Researcher: This site on a bacterial cyclic nucleotide-binding domain-containing protein mixes positive and negative charges with aromatic and aliphatic side chains, spread over helices, strands and a loop. How does a nanobody complement such a surface?

The target: MTAPKGFHSSDLFSKLTVDEIKRLDEVSFTKDFAEGESVFEFNQACSHLYMLMEGTVHLMLPSGDGQFDFAFAKVAKNEIFGLSSLMKSPRYTAAARSMTSSRVLMIEADPLIKILEQNQVVGFDIINAVSRIYYHRYLSMLRKLKDIVDHALEIE

The starting nanobody, numbered sequentially rather than by an antibody scheme: QVQLVESGGGLVQAGGSLRLSCAVSGRTFDTFVVGWFRQAPGKEREFVATIDWILNYTLYADSVKGRFTISRDTAKNMVFLQMNSLKIEDTALYYCAVLDIDGAGGYRYPENYDYWGQGTQVTVSS

Predicted structure:
Amino acid sequence: MTAPKGFHSSDLFSKLTVDEIKRLDEVSFTKDFAEGESVFEFNQACSHLYMLMEGTVHLMLPSGDGQFDFAFAKVAKNEIFGLSSLMKSPRYTAAARSMTSSRVLMIEADPLIKILEQNQVVGFDIINAVSRIYYHRYLSMLRKLKDIVDHALEIE
Amino acid sequence: QVQLVESGGGLVQAGGSLRLSCAVSGRTFDTFVVGWFRQAPGKEREFVATIDWILNYTLYADSVKGRFTISRDTAKNMVFLQMNSLKIEDTALYYCAVLDIDGAGGYRYPENYDYWGQGTQVTVSS
């Protein structure tokens, strides 16, 4: 009686009722991505929240000239990504790229948000998890910025 | 680079207490999680507890909640696992591990952790 798509493997969804998991299951599916394949593109219209079940995914930004992408975060196994969809952003603010053969759970964002609004205990837990993810991402980017500035000063 | 050294294991009677320590060295930034995992003979490695180094956010396996407490001393770069009301089924080799957070979740999954200690044995006797 477990969800076939692995919702129970995540702490974020562990407090959902059986009925809520069934409703999410109806709007979710897993998909395999080949090495180098995009899970979603920069500026793609938001539609899903994603969770990495197996493999490796990096979050990336295109260079200003479009000739390459550079990674700014790694997605861990059982971590959610595509968080712009939960923020009700119209578009993803990064690309997500499969770095090895990967399996990803895709959850339609609008039905998920409705369930979370009705189950505020889980909704609060998920917002806290999102906040921790963004805070650590913010700190990682500050570290990278500091490294860039320090490197430029050493060249002088 | 990152090095982890566990200590504090030993033999203890059921109902007793032990305090495990994990010394963490080689880190240059504070964005990481320290986790405790355990492995009994013939079983898979299982999650015990984690602590987020910056946020002091903790997470426990249901089997140890209320009995074990994870904590950290940022000045000494140490993580501790206080284990109270020990049961025979707590017998295992206990590992500390570091997950370098760069947007990561999934703290309870050992495959997400980048660095591991060598382990310290805890044996609970009746």
């Amino acid at each position: 009686m477990t969800a076939p798509k692995g919702f129970h493997s995540s702490d974020l969804f562990s407090k959902l009722t059986v009925d809520e998991i069934k409703r999410l299951d109806e709007v979710s599916f897993t998909k395999d991505f080949a090495e180098g394949e995009s899970v979603f593109e920069f500026n793609q219209a938001c539609s899903h929240l994603y969770m990495l079940m197996e493999g490796t995914v990096h979050l990336m930004l295109p260079s200003g000239d479009g000739q390459f992408d550079f990674a700014f975060a790694k997605v861990a196994k059982n971590e959610i990504f595509g968080l712009s969809s939960l923020m009700k952003s119209p578009r993803y603010t990064a690309a997500a790229r499969s770095m090895t053969s990967s399996r990803v759970l895709m959850i339609e964002a609008d039905p998920l948000i409705k369930i979370l609004e009705q189950n505020q205990v889980v909704g609060f837990d998920i917002i806290n998890a999102v906040s921790r993810i963004y805070y650590h991402r913010y700190l990682s980017m500050l570290r990278k910025l500091k490294d860039i500035v320090d490197h430029a000063l050493e060249i002088e | 680079q990152v090095q982890l050294v566990e200590s504090g294991g030993g033999l203890v009677q059921a109902g007793g207490s032990l305090r495990l320590s994990c010394a963490v060295s080689g880190r240059t930034f504070d964005t990481f999680v320290v986790g405790w995992f355990r492995q009994a003979p013939g079983k898979e490695r299982e999650f015990v507890a984690t602590i987020d180094w910056i946020l002091n956010y903790t997470l426990y396996a249901d089997s140890v909640k209320g009995r074990f407490t994870i904590s950290r001393d940022t000045a000494k770069n140490m993580v501790f696992l206080q284990m109270n009301s020990l049961k025979i089924e707590d017998t295992a080799l206990y590992y500390c591990a570091v997950l370098d957070i760069d947007g990561a979740g999934g703290y309870r999954y050992p495959e997400n952790y980048d660095y591991w200690g060598q382990g310290t044995q805890v044996t609970v006797s009746s």

Modeller: Every structure and effect here is computed, and none comes from a binding measurement. Each variant is compared with the template, the best design so far.

Researcher: In the nanobody's CDR1, T31 rests against target L139. What does T31->N do?

Modeller: It is predicted to be helpful, and N31 enters the template. Asparagine contacts target H136 and hydrogen-bonds to S140, so its longer reach and amide probably suit this polar stretch of helix.

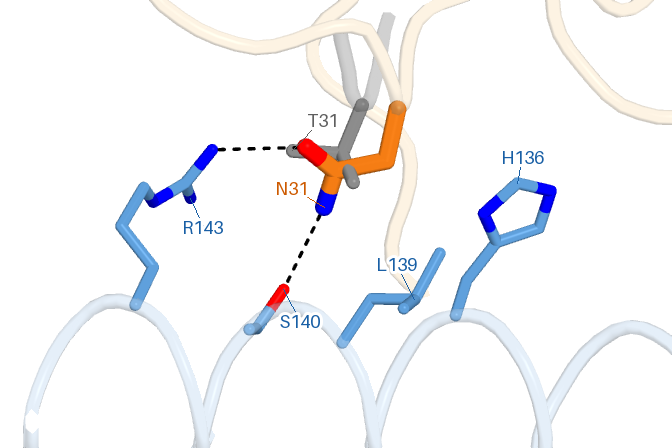
T31->N near target H136, L139, S140 and R143, with the old side chain gray, the new one orange and target residues blue. The close-ups each come from a single predicted structure, whose polar contacts are dashed; the text follows the consensus of the predictions, so the two can differ.

Researcher: What about F29->S in CDR1 with D52->E and L55->T in CDR2? F29 lies against target R143, D52 hydrogen-bonds to H136, and L55 touches R132 and Y135.

Modeller: The combination is predicted to be very harmful. No reliable binding arrangement emerges, and this variant cannot separate the three substitutions.

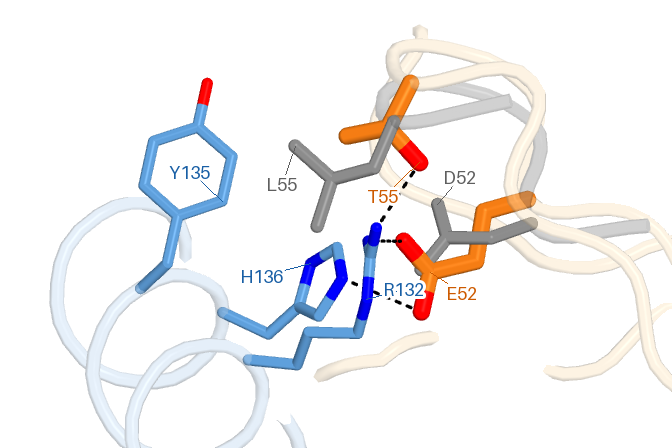
L55->T and D52->E with target R132, Y135 and H136.

Researcher: I54 in CDR2 leans on target H136. How does I54->S fare?

Modeller: This one is predicted to be harmful, so I54 stays. Serine only grazes target H136 and L139. Although CDR3 adds contacts with target A73 and K77, they apparently cannot replace the lost hydrophobic cover.

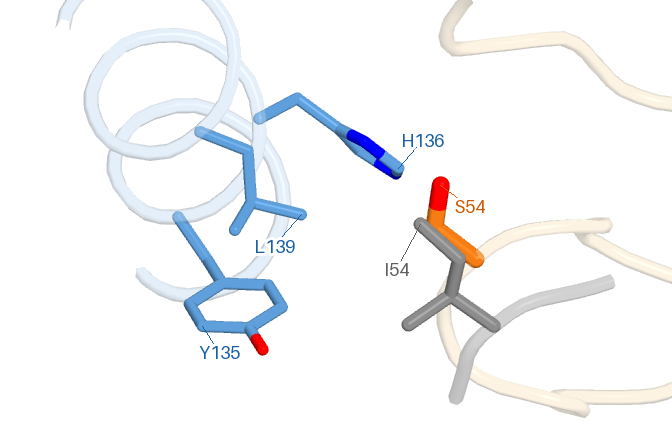
I54->S beside target Y135, H136 and L139.

Researcher: And D52->E alone, changing the residue that hydrogen-bonds to target H136?

Modeller: In this template it is predicted to be strongly harmful, leaving the nanobody's placement uncertain. The charge is unchanged, so the extra methylene may fit poorly among the current neighbours.

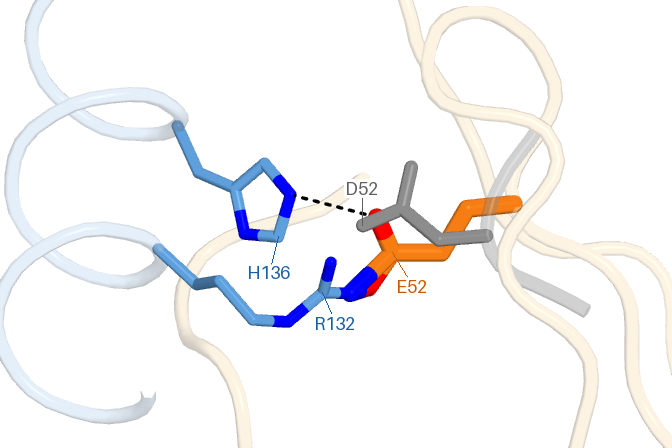
D52->E with target R132 and H136.

Researcher: In CDR3, I101 also contacts target H136. What happens with I101->K?

Modeller: The substitution is predicted to be very harmful, and no dependable complex forms in the model. A positive charge may be unwelcome where a hydrocarbon side chain meets the histidine ring.

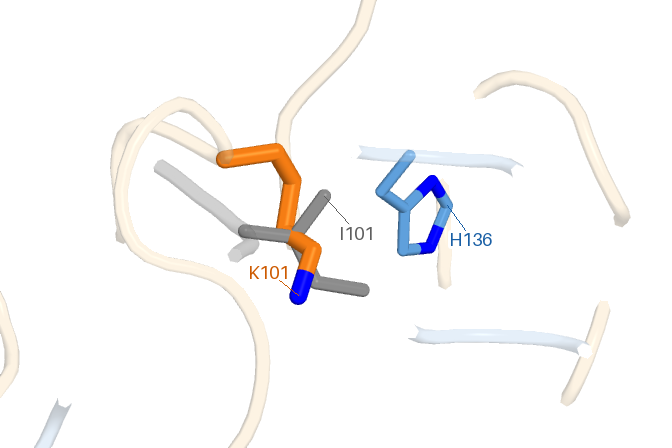
I101->K next to target H136.

Researcher: Suppose D52->E comes with L99->R and I101->L in CDR3. D52 and I101 both meet target H136, while L99 has no consistent partner.

Modeller: Together they are predicted to be very helpful, and all three join the template. E52 hydrogen-bonds to and lies against target H136 while forming a salt bridge with R132. R99 pairs with target E79, and L101 keeps the H136 contact. Nanobody D102 gains hydrogen bonds involving target K74 and R137, though N31, L55 and Y57 each lose a contact. The two new salt bridges plausibly drive the gain, but no substitution can take sole credit. Since E52 alone is harmful, its effect evidently depends on its companions.

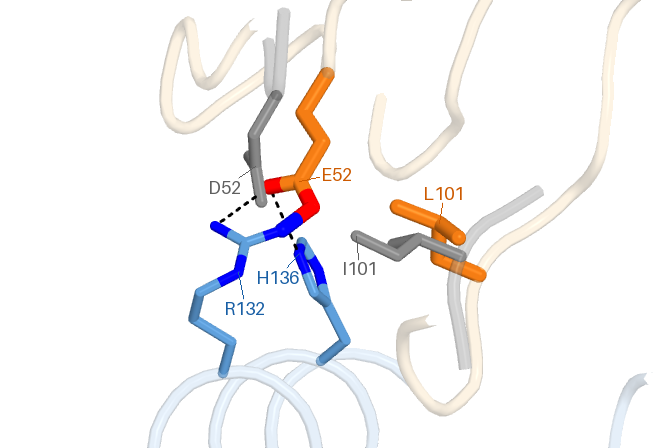
D52->E and I101->L with target R132 and H136.

Researcher: Nanobody L55 now touches target Y135 and H136. What does L55->T do by itself?

Modeller: Here threonine is predicted to be helpful, and it is carried forward. It retains only the Y135 contact. A shorter side chain might ease crowding around H136, but the contacts alone do not explain the gain.

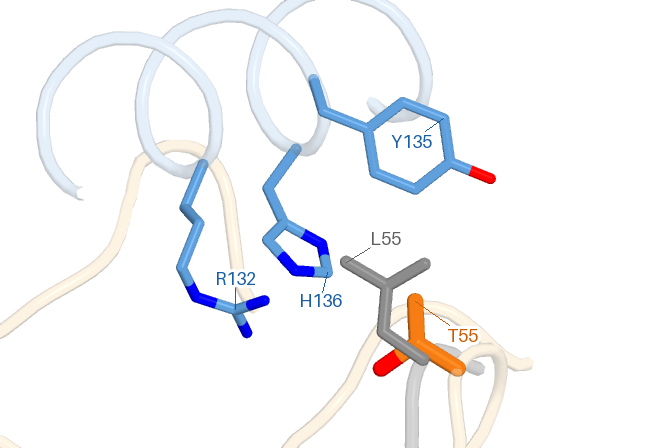
L55->T near target R132, Y135 and H136.

Researcher: Consider F29->E, R99->L and L101->E. F29 lies against target L139 and R143, R99 pairs with E79, and L101 contacts H136.

Modeller: That set is predicted to be severely harmful, with no trustworthy docking. It removes a salt bridge and puts charges at two hydrophobic contacts, any of which could contribute.

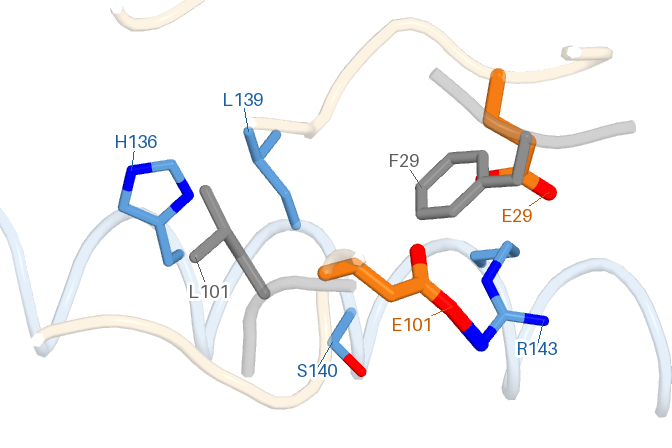
L101->E and F29->E with target H136, L139, S140 and R143.

Researcher: How about E52->Y and Y57->D in CDR2, plus Y109->L in CDR3? E52 engages target R132 and H136, Y57 rests on R132, and Y109 on K77 and N78.

Modeller: These are predicted to be very harmful together, and the model cannot place the nanobody reliably. Losing the E52 salt bridge or either existing aromatic ring could be responsible.

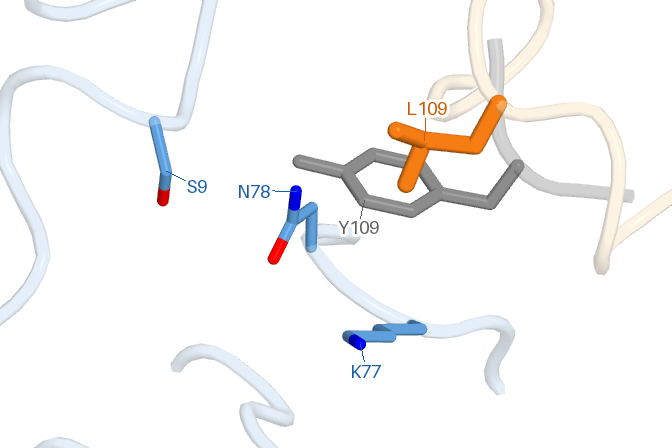
Y109->L beside target S9, K77 and N78.

Researcher: Within CDR3, take L101->I, G103->L and Y107->L. L101 contacts target H136, G103 skims E79, I133, H136 and R137, and Y107 just brushes H136.

Modeller: The variant is predicted to be strongly harmful. The nanobody shifts, L103 meets target K74 and A76, and neither I101 nor L107 holds a stable contact. Despite new polar contacts from D102 and G106, R99 loses its salt bridge and N31 its hydrogen bonds to target H136. Bulk at 103 may displace the loop, though this variant does not isolate it.

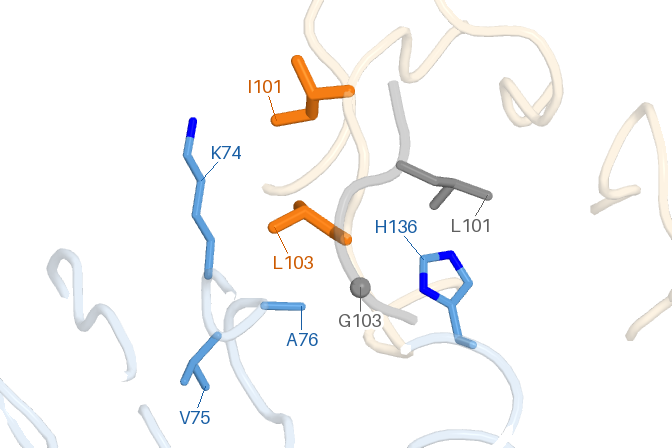
G103->L and L101->I with target K74, V75, A76 and H136, the old binder laid onto the new pose.

Researcher: What about G103->S alone, at that same lightly touching position?

Modeller: Serine is predicted to be very harmful. It only skims target K74, A76 and E79, while in CDR1, F29 loses target R143, and N31 loses L139 and its bond to the H136 backbone. The loop probably needs glycine's small size or backbone freedom.

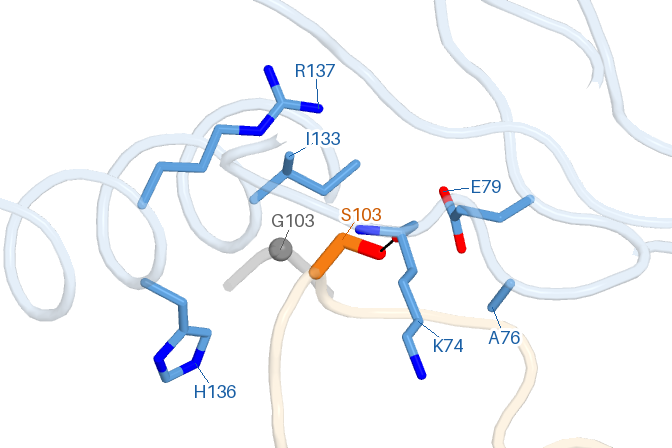
G103->S among target K74, A76, E79, I133, H136 and R137.

Researcher: Nanobody R99 forms a salt bridge with target E79. What follows from R99->E?

Modeller: Reversing the charge is predicted to be severely harmful, and no convincing arrangement remains. It likely replaces attraction with repulsion between two carboxylates.

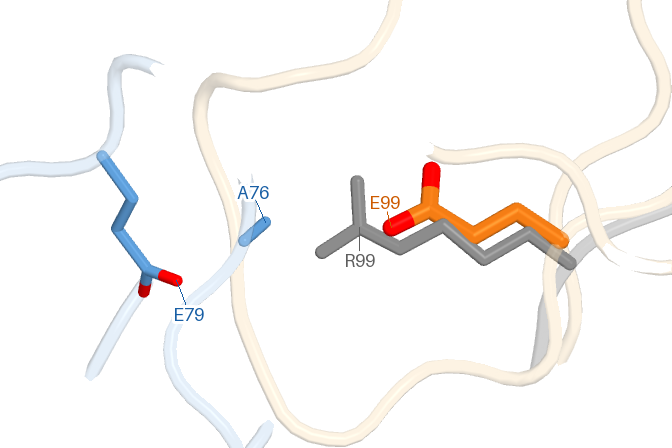
R99->E near target A76 and E79.

Researcher: And F29->S by itself, changing the ring that lies against target L139 and R143?

Modeller: It is predicted to be harmless, with no clear gain either, so the template keeps F29. Serine makes no lasting target contact, which suggests that the ring's packing contributes little in this template.

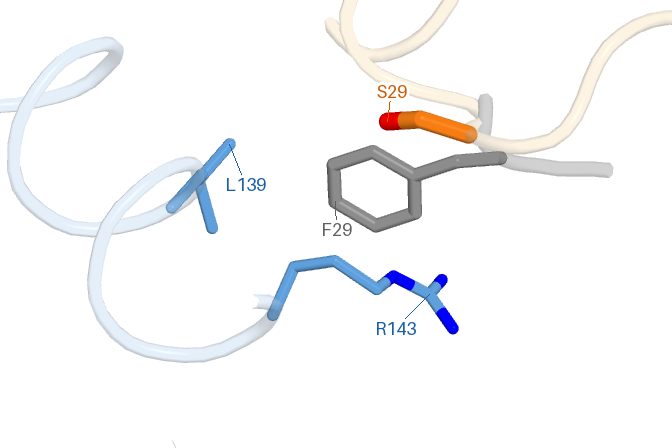
F29->S beside target L139 and R143.

Researcher: Nanobody L101 sits against target H136. How does L101->K turn out?

Modeller: Lysine is predicted to be very harmful in this template too. Its charge lands near target K74. Some contacts appear elsewhere, but R99 loses its salt bridge and D102 its bonds to target K74 and R137. Repulsion between the lysines plausibly disturbs the loop.

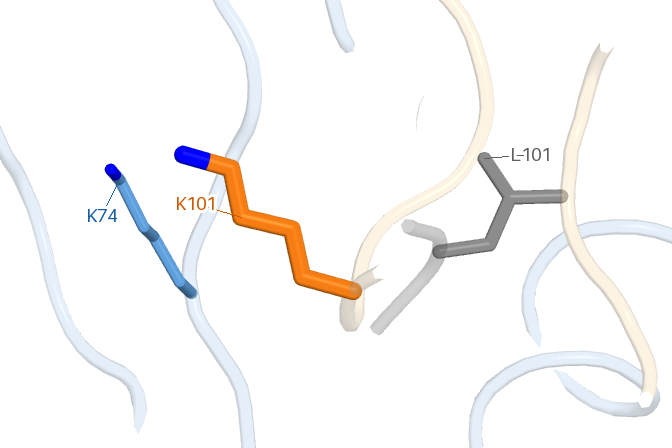
L101->K with target K74, the old binder laid onto the new pose.

Researcher: G105 in CDR3 makes only glancing contact with target A76. What does G105->R do?

Modeller: Arginine there is predicted to be strongly harmful, and the binding position becomes unclear. The loop may lack room for it, or may need a backbone shape that glycine allows.

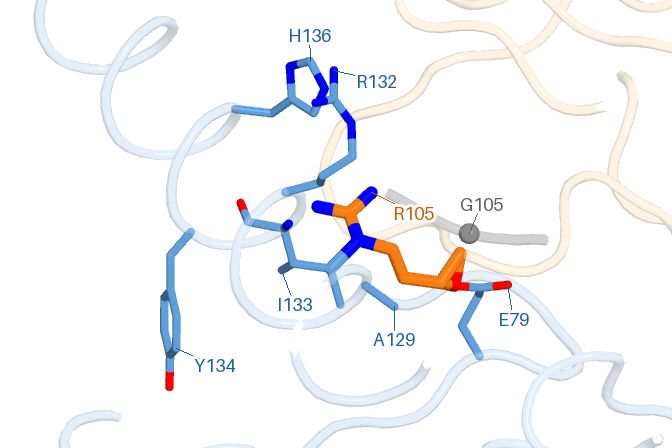
G105->R with target E79, A129, R132, I133, Y134 and H136.

Researcher: Which design is best overall?

Modeller: The template carrying T31->N, D52->E, L55->T, L99->R and I101->L. It is predicted to be far better than the start, with a confidently modelled interface.

Its sequence: QVQLVESGGGLVQAGGSLRLSCAVSGRTFDNFVVGWFRQAPGKEREFVATIEWITNYTLYADSVKGRFTISRDTAKNMVFLQMNSLKIEDTALYYCAVRDLDGAGGYRYPENYDYWGQGTQVTVSS

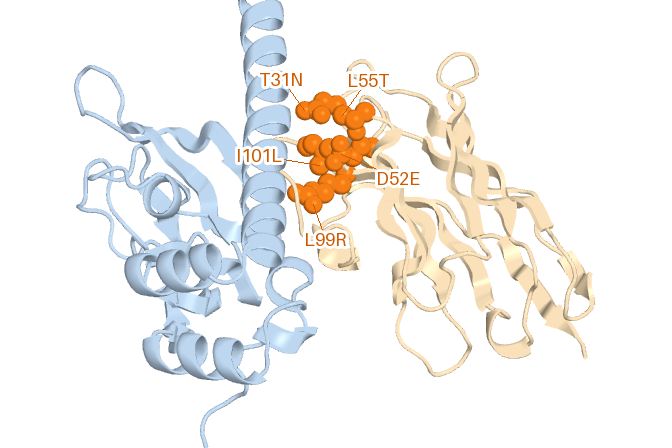
The final complex, with the target pale blue, the binder pale orange and side chains that differ from the start as orange spheres.

Researcher: So what does this target want from a binder?

Modeller: The predictions favor surrounding target H136 with hydrogen-bonding and hydrophobic side chains: asparagine at binder position 31, isoleucine at 54 and leucine at 101. They favor E52 facing target R132 and H136, provided it comes with R99, opposite target E79, and L101. A compact threonine suits 55, beside target Y135.

The modelled interface also rests on binder R108 pairing with target D11, E111 with K77, and hydrogen bonds from D102, A104 and N112, though none of these is varied. Binder Y57 and Y109 add aromatic packing, while F29 appears dispensable.

The predictions argue against lysine at binder position 101, an acid at 99, serine at 54, and replacing the glycines at 103 and 105, where every variant that adds a side chain fares much worse.